A minibinder against a hydrogenase maturation protease

Our target was a hydrogenase maturation protease from the cyanobacterial order Oscillatoriales, and we followed a 94-residue minibinder as it was edited against it.

Target sequence: MILVIGYGNDLRSDDAVGRRVAEVVSQWDLPDVTSISVHQLTPELSETLSGVEIAIFVDASTNGLEEVTVNPITPLESGFSLTHGCDPRSLLTLAQILYGNCPQAWLVQIPVSDLSIGESLSAIAQTGITQALAEIRRLIPENTAENLSVL

Starting binder: RKLNEEDYKEIVRKAGRLFFAFFGLEEFDGYGDEIEDSLLKFFKNGEDMEEFVKEIARENGYDPDSPAFRRVLRKLLPKIKEDFEELKKEYEEQ

Predicted starting complex, target first:
């Protein structure tokens, strides 16, 4: 079971890119893949995360990179300060501590340039969506049941 | 040893980290002292934090009345209390 979570404010232009990616992934109709598009991450997602093997978070990034990045993420270590709002590492931490299970997790970050009020996506954001979809497809096993039967 | 007020504040801050993670809050951001006081009352007296938690959840855009939110909260509060009791023992044995 694989969970894709795209999140962001779709009234803030490029901040919607993660949601757009999740909506496209949902249309792939892949077995064992659930893809959700949400405005923000919420604490109750920790329960959902504790029940999946792989989680892929998709978000907008203003970190100055020009290409999509894909990085593994893990629960927060003891003593780390948390940011405002619920974020992927906080959710993984809650899943591990409250339920004893944490999925293998990836953060896909899409470079964006326009967070003004609006519903239009910049050209950079649109290119990033295409790149993110390719990366997510690579993270999803082509046929996990077939591979296990050969071994 | 006997624990003083600073010991209890330190214990509450450590045990309360999951509460801050639950709401995506930093320990000292706007709610720090109020949350610490409410957690201390919960640990010492068993006072119900329900209305306080609902207020914070709504201010952060969460739905405290959803069954899923309530299920996670029911896991969170006992865990925090367990952590508080473990830390209290450690401090008393110093």
């Amino acid at each position: 079971m694989i969970l894709v979570i795209g999140y962001g404010n779709d009234l803030r232009s490029d901040d919607a890119v993660g949601r757009r990616v999740a909506e496209v992934v949902s249309q792939w109709d892949l077995p064992d893949v659930t893809s959700i598009s949400v405005h923000q991450l919420t604490p109750e997602l920790s329960e959902t995360l504790s029940g999946v093997e792989i989680a892929i978070f998709v978000d907008a990034s203003t970190n100055g990179l020009e290409e999509v990045t894909v990085n593994p993420i893990t629960p927060l270590e003891s003593g780390f300060s948390l940011t405002h709002g619920c974020d992927p590492r906080s959710l993984l931490t809650l899943a591990q501590i409250l339920y004893g299970n944490c999925p293998q997790a990836w953060l896909v970050q899409i470079p964006v340039s326009d967070l003004s009020i609006g519903e239009s996506l910049s050209a950079i954001a649109q290119t990033g969506i295409t790149q993110a979809l390719a990366e997510i497809r690579r993270l999803i096993p082509e046929n996990t049941a077939e591979n296990l039967s050969v071994l | 040893r006997k624990l003083n007020e600073e010991d209890y504040k330190e214990i509450v801050r450590k045990a309360g980290r999951l509460f801050f993670a639950f709401f995506g809050l930093e320990e000292f951001d706007g709610y720090g002292d109020e949350i610490e006081d409410s957690l201390l009352k919960f640990f010492k007296n068993g006072e119900d934090m329900e209305e306080f938690v609902k207020e914070i959840a709504r201010e952060n855009g969460y739905d405290p009345d959803s069954p899923a939110f309530r299920r996670v909260l029911r896991k969170l509060l006992p865990k925090i209390k367990e952590d508080f009791e473990e830390l209290k023992k450690e401090y008393e044995e110093q």

The site on the target included one stretch from Gln40 to Glu47, a loop from Leu76 to Cys86, and a largely hydrophobic helical surface from Ser90 to Tyr99. The binder faced it mainly with its first and fourth helices and two loops. Each candidate was made from the best design so far, which I will call the template, and compared with it. All structures and binding effects here are computed estimates that only experiments could confirm.

We began with Phe20Val/Phe69Leu. The binder's Phe20, in helix 1, only grazed the target's Leu82, while Phe69, in helix 4, rested on the target's Glu44. Predicted binding was judged far worse than the template's. Val20 still grazed Leu82, Leu69 hardly reached Pro43 and Glu44, and the binder's Gly61 lost its backbone hydrogen bond to the target's Gln40. Losing aromatic bulk probably loosened the fit, though the two substitutions could not be separated.

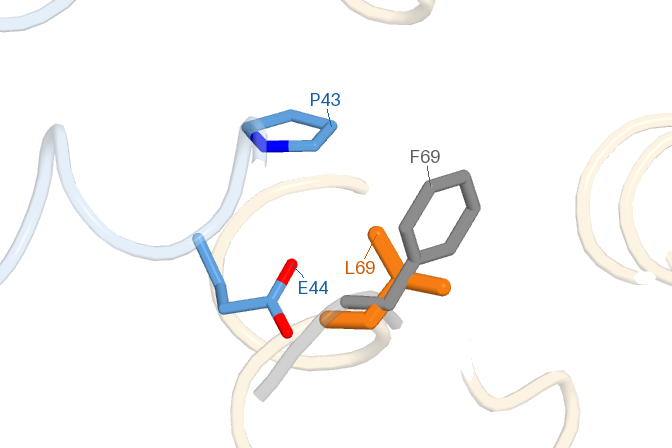
Phe69Leu beside the target's Pro43 and Glu44, with the old side chain gray, the new one orange and target residues blue. Throughout, dashed lines are the polar contacts of just the one model drawn; the text follows the consensus of the predictions, so the two can differ.

Next came Ala21Gly/Glu26Leu. Ala21, in helix 1, lightly touched the target's Leu82, Ser90 and Leu94, and the loop residue Glu26 brushed Leu82 and Thr83. The pair yielded a binder predicted to grip about as firmly as the template. Both new residues made only glancing contacts, so presumably little had been lost or gained. The template stayed.

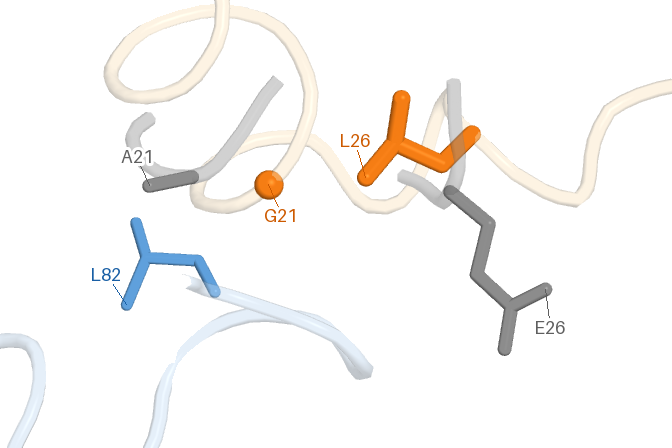
Ala21Gly/Glu26Leu near the target's Leu82, with the old binder laid onto the new pose.

Lys75Gln changed a helix 4 residue that lay against the target's Leu98 and Tyr99. This candidate was expected to bind less tightly than the template. Glutamine touched the same two residues, so the contacts did not explain the loss. Lysine's longer hydrocarbon stem or its positive charge may have suited this spot better.

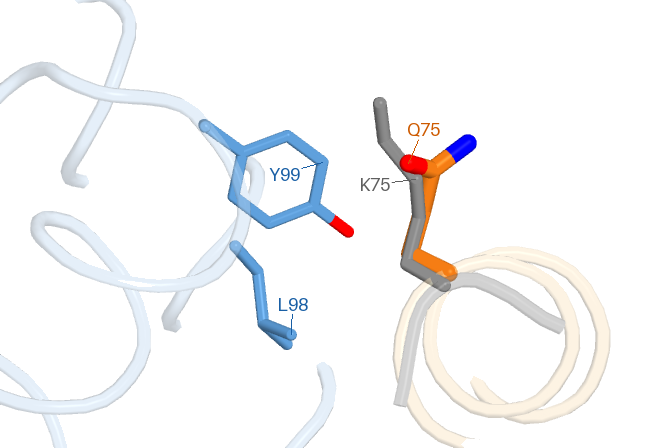
Lys75Gln with the target's Leu98 and Tyr99.

Gly24His/Tyr62Arg altered two binder loops. Gly24 made a backbone-to-backbone hydrogen bond with the target's Gly85, and Tyr62 covered Thr42 and Pro43. The computed verdict was that the pair destabilized binding. His24 leaned on Gly85 and Cys86 without the hydrogen bond. Arg62 kept Pro43 and formed a salt bridge with Glu44 but gave up Thr42, and the Gly61 bond to Gln40 disappeared. The new salt bridge apparently could not make up for what was lost.

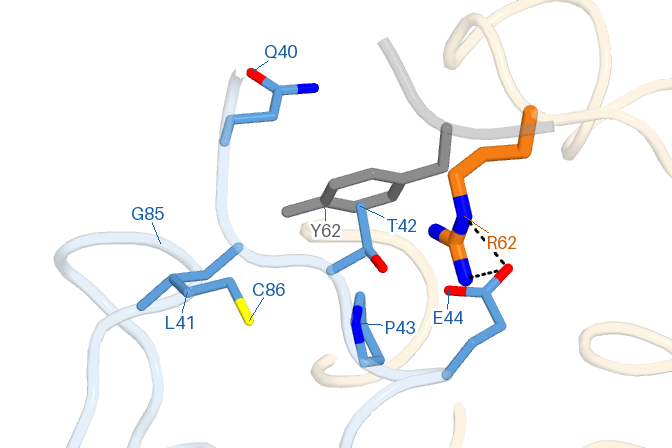
Tyr62Arg with target residues including Thr42, Pro43 and Glu44.

Glu27Pro replaced a loop residue that had no lasting contact with the target. In the model, it left the binder no more or less sticky. Proline made no lasting contact either, and the loop seemed to accept its restricted backbone. We kept the template.

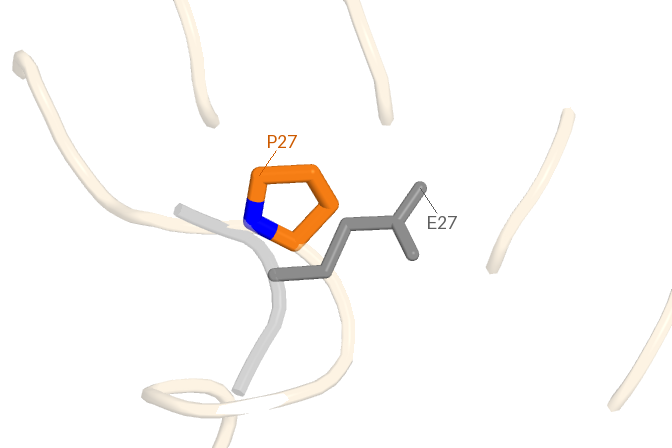
Glu27Pro, with no target residue close enough to be drawn.

Glu26Lys/Tyr62Phe reversed the charge that brushed the target's Leu82 and Thr83, and took the hydroxyl off the ring covering Thr42 and Pro43. Predicted binding was greatly diminished. Yet Lys26 settled against Thr83 and Phe62 kept both of tyrosine's partners. The contacts offered no explanation, and either the charge or the missing hydroxyl could have been responsible.

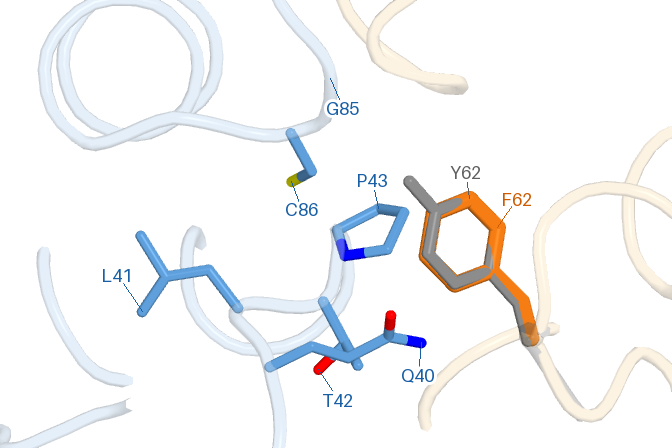
Tyr62Phe with target residues including Gln40, Thr42 and Pro43.

Tyr62Phe/Lys75Ala combined that same change over Thr42 and Pro43 with a shortening of the lysine on the target's Leu98 and Tyr99. Against the template, its computed binding was judged worse. The pose shifted, leaving Phe62 with only Pro43 and Ala75 with only Tyr99. The binder gained hydrogen bonds to the target's Ser81 and Leu82, but Gly61 let go of Gln40 and the binder's Lys79 left Leu98. Together with Lys75Gln, this suggested that the lysine helped seat helix 4.

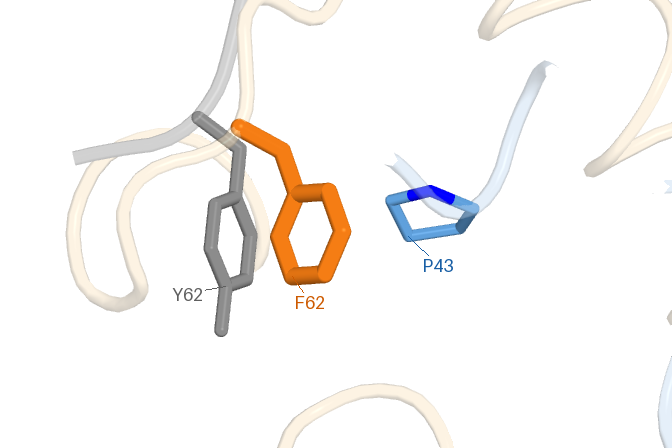
Tyr62Phe near the target's Pro43, with the old binder laid onto the new pose.

Phe69Tyr added a hydroxyl to the ring resting on the target's Glu44. It yielded a binder predicted to grip less firmly than the template. The ring now lay against Pro43 instead, and the Gly61 bond to Gln40 was lost again. Since this substitution stood alone, we could infer that the position had little room for an extra polar group.

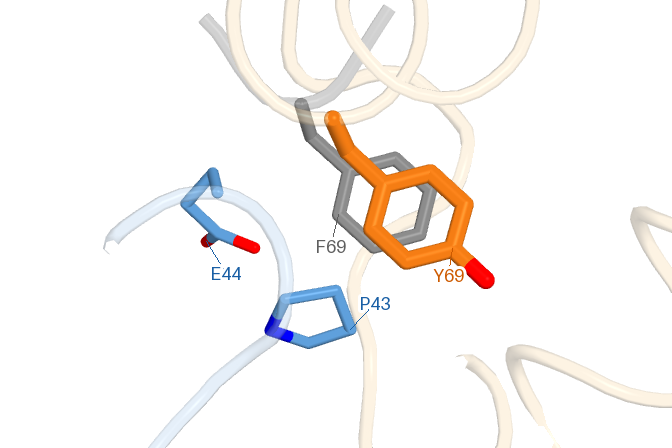
Phe69Tyr with the target's Pro43 and Glu44.

Then came Asn60Gln/Val72Thr. Asn60, in helix 3, hydrogen-bonded through its backbone to the target's Gln40, and Val72, in helix 4, sat against Glu44. The candidate was expected to bind more tightly, and it became the template. Gln60 kept the backbone bond. Thr72 kept Glu44 and also touched and hydrogen-bonded to Tyr99, while the binder's Glu26 and Phe69 gained packing on Thr83 and Pro43, respectively. Threonine is close to valine in shape but carries a hydroxyl, which made it a plausible source of the gain, although it was never tested alone.

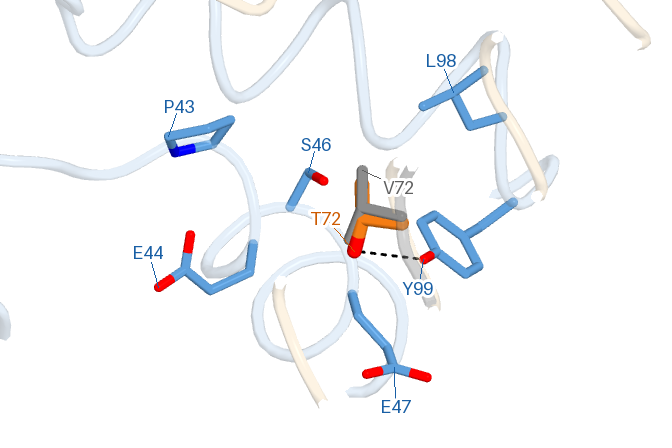
Val72Thr with target residues including Glu44, Glu47 and Tyr99.

On this new template, Arg70Gln changed a helix 4 residue with no persistent target contact. The computed verdict was neutral for binding. Glutamine also stayed clear of the target, so this charge seemed dispensable, and the substitution was not retained.

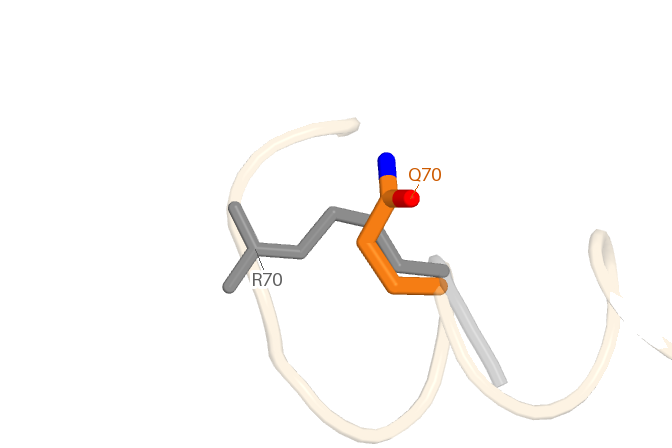
Arg70Gln, with no target residue near enough to appear.

Leu18His/Phe69Ala involved helix 1, where Leu18 nestled against the target's Leu94 and Ile97, and helix 4, where Phe69 now covered Pro43 and Glu44. The pair rendered the modelled binder far less sticky. No reliable pose emerged, so I cannot describe new contacts. Putting a polar ring on a hydrophobic patch while removing a large side chain elsewhere probably weakened two anchors at once.

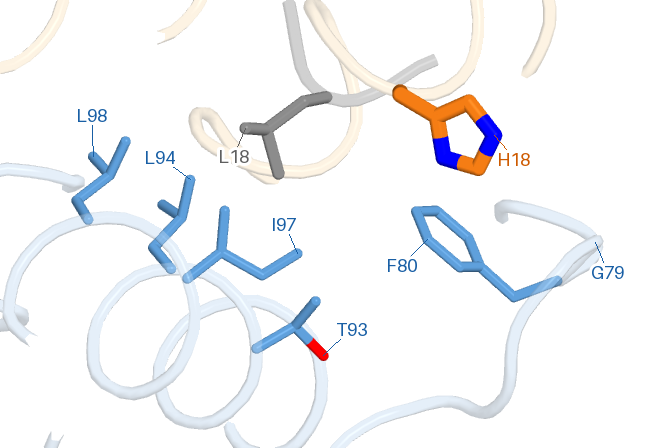
Leu18His near the target's Leu94 and Ile97, with the variant laid onto the earlier design's pose.

Phe69His/Thr72His replaced both the ring on the target's Pro43 and Glu44 and the threonine that touched Glu44 and bonded to Tyr99. Predicted binding was sharply diminished. Here too, the binder could not be placed with confidence. Histidine is more polar than phenylalanine and bulkier than threonine, and either mismatch might have disturbed this face of helix 4.

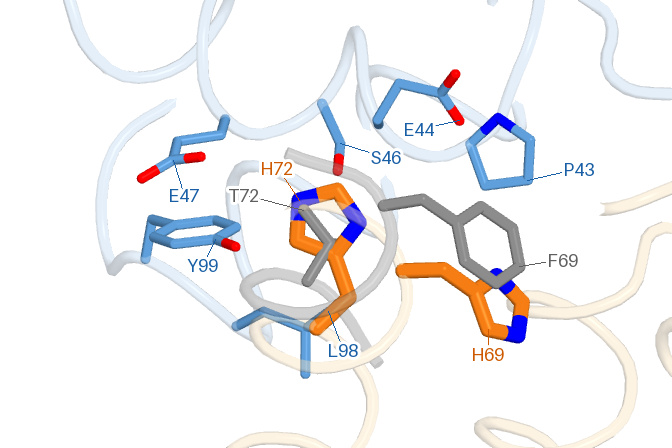
Phe69His/Thr72His with target residues including Pro43, Glu44 and Tyr99.

Ala21Ile enlarged a helix 1 residue that, in the current template, touched the target's Phe80. Its predicted binding was judged better, and it became the template. Isoleucine reached the target's Leu76, Leu82, Ser90 and Leu94, between the long loop and the hydrophobic helix. This single substitution probably filled a greasy hollow that alanine had left mostly empty, which would also fit the small effect of the earlier candidate with glycine there.

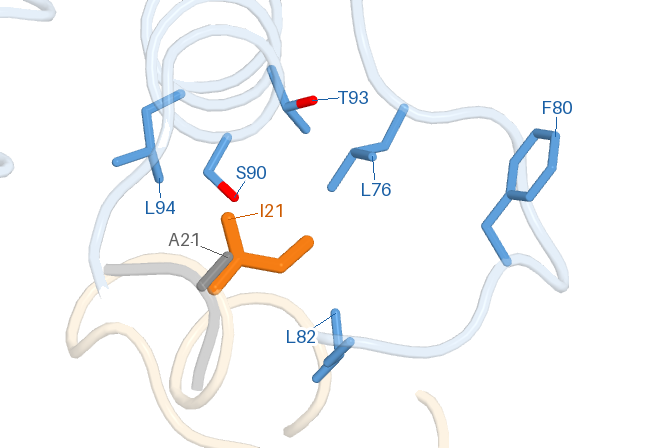
Ala21Ile among target residues including Leu76, Leu82, Ser90 and Leu94.

Glu27Pro/Gly32Glu changed the loop glutamate, which by now lay against the target's Leu82, and a helix 2 glycine with no stable target contact. It yielded a binder predicted to grip about as firmly as the template. Pro27 met Phe80, and Glu32 stayed away from the interface. The binder's Arg17 moved its hydrogen bond from the backbone of Phe80 to that of Gly79, and Phe20 lost its packing on Leu82. These exchanges seemed to balance out, and the template stood.

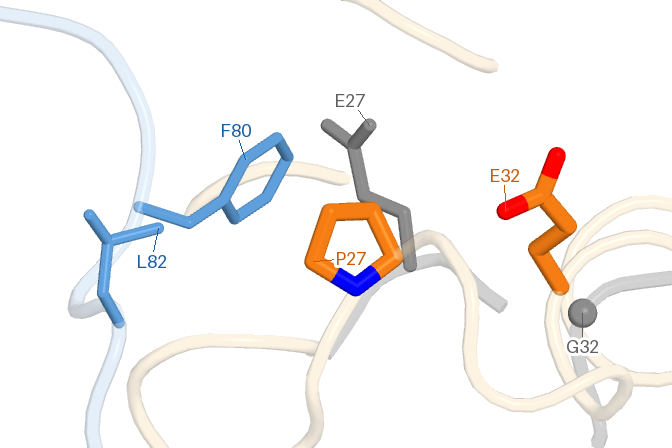
Glu27Pro/Gly32Glu with the target's Phe80 and Leu82.

Glu36Ile/Tyr62Phe paired a helix 2 position that made no regular target contact with the tyrosine over the target's Thr42 and Pro43. The candidate was expected to bind about as well as the template, and it was not adopted. Ile36 remained out of contact, Phe62 kept both partners, and the binder's Phe22 gained Leu98. The hydroxyl therefore looked dispensable here. That cast suspicion on Lys26 and Ala75 in the earlier Tyr62Phe pairs, although those were built on a different template.

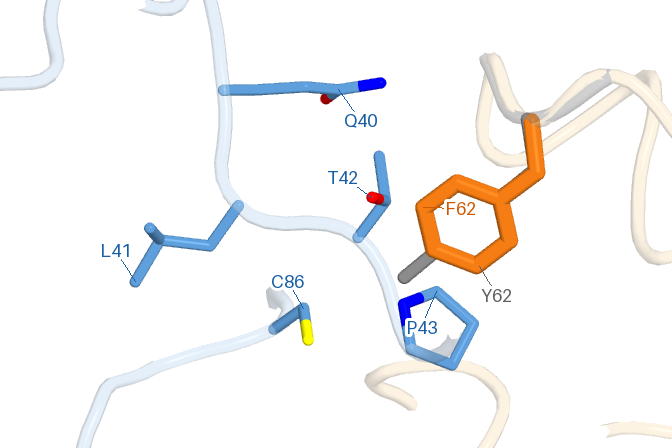
Tyr62Phe beside target residues including Thr42 and Pro43.

The best design overall thus carried Ala21Ile/Asn60Gln/Val72Thr. It was predicted to bind far better than the starting binder, with a confidently modelled interface.

Final binder: RKLNEEDYKEIVRKAGRLFFIFFGLEEFDGYGDEIEDSLLKFFKNGEDMEEFVKEIAREQGYDPDSPAFRRTLRKLLPKIKEDFEELKKEYEEQ

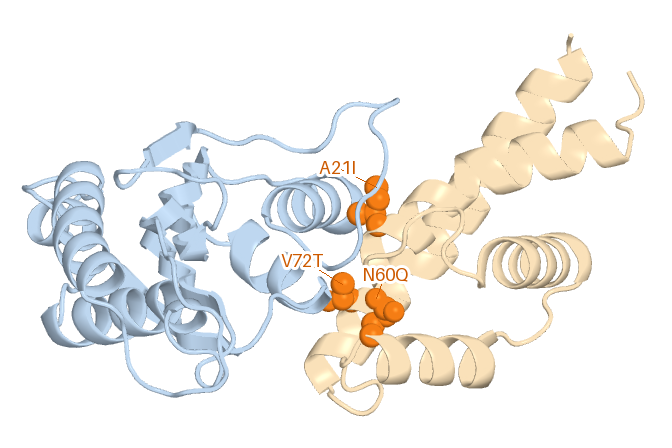
The whole final complex, with the target pale blue, the binder pale orange and the side chains that differ from the start as orange spheres.

So what did this target want? The predictions favored hydrophobic side chains on binder helix 1, with Leu18 on the target's Leu94 and Ile97, Phe22 on Pro43 and Leu94, and, most clearly, isoleucine at 21 reaching Leu76, Leu82 and Leu94. On helix 4 they favored phenylalanine at 69 over Pro43 and Glu44, the long lysine at 75 across Leu98 and Tyr99, and probably a small hydrogen-bonding threonine at 72, which arrived together with Gln60. Arg71 paired with the target's Glu47 and Lys79 lay on Ile97 and Leu98, though neither was varied.

In the binder's loops, the predictions favored an aromatic ring at 62 and intact backbone hydrogen bonds from Gly24 to the target's Gly85 and from Gly61 to Gln40. Binder positions 27, 32, 36 and 70 tolerated the changes tried. The predictions argued against replacing Phe69 or shortening Lys75 and, less certainly because they came in pairs, against valine at 20, histidine at 18, 24 or 72, lysine at 26 and arginine at 62.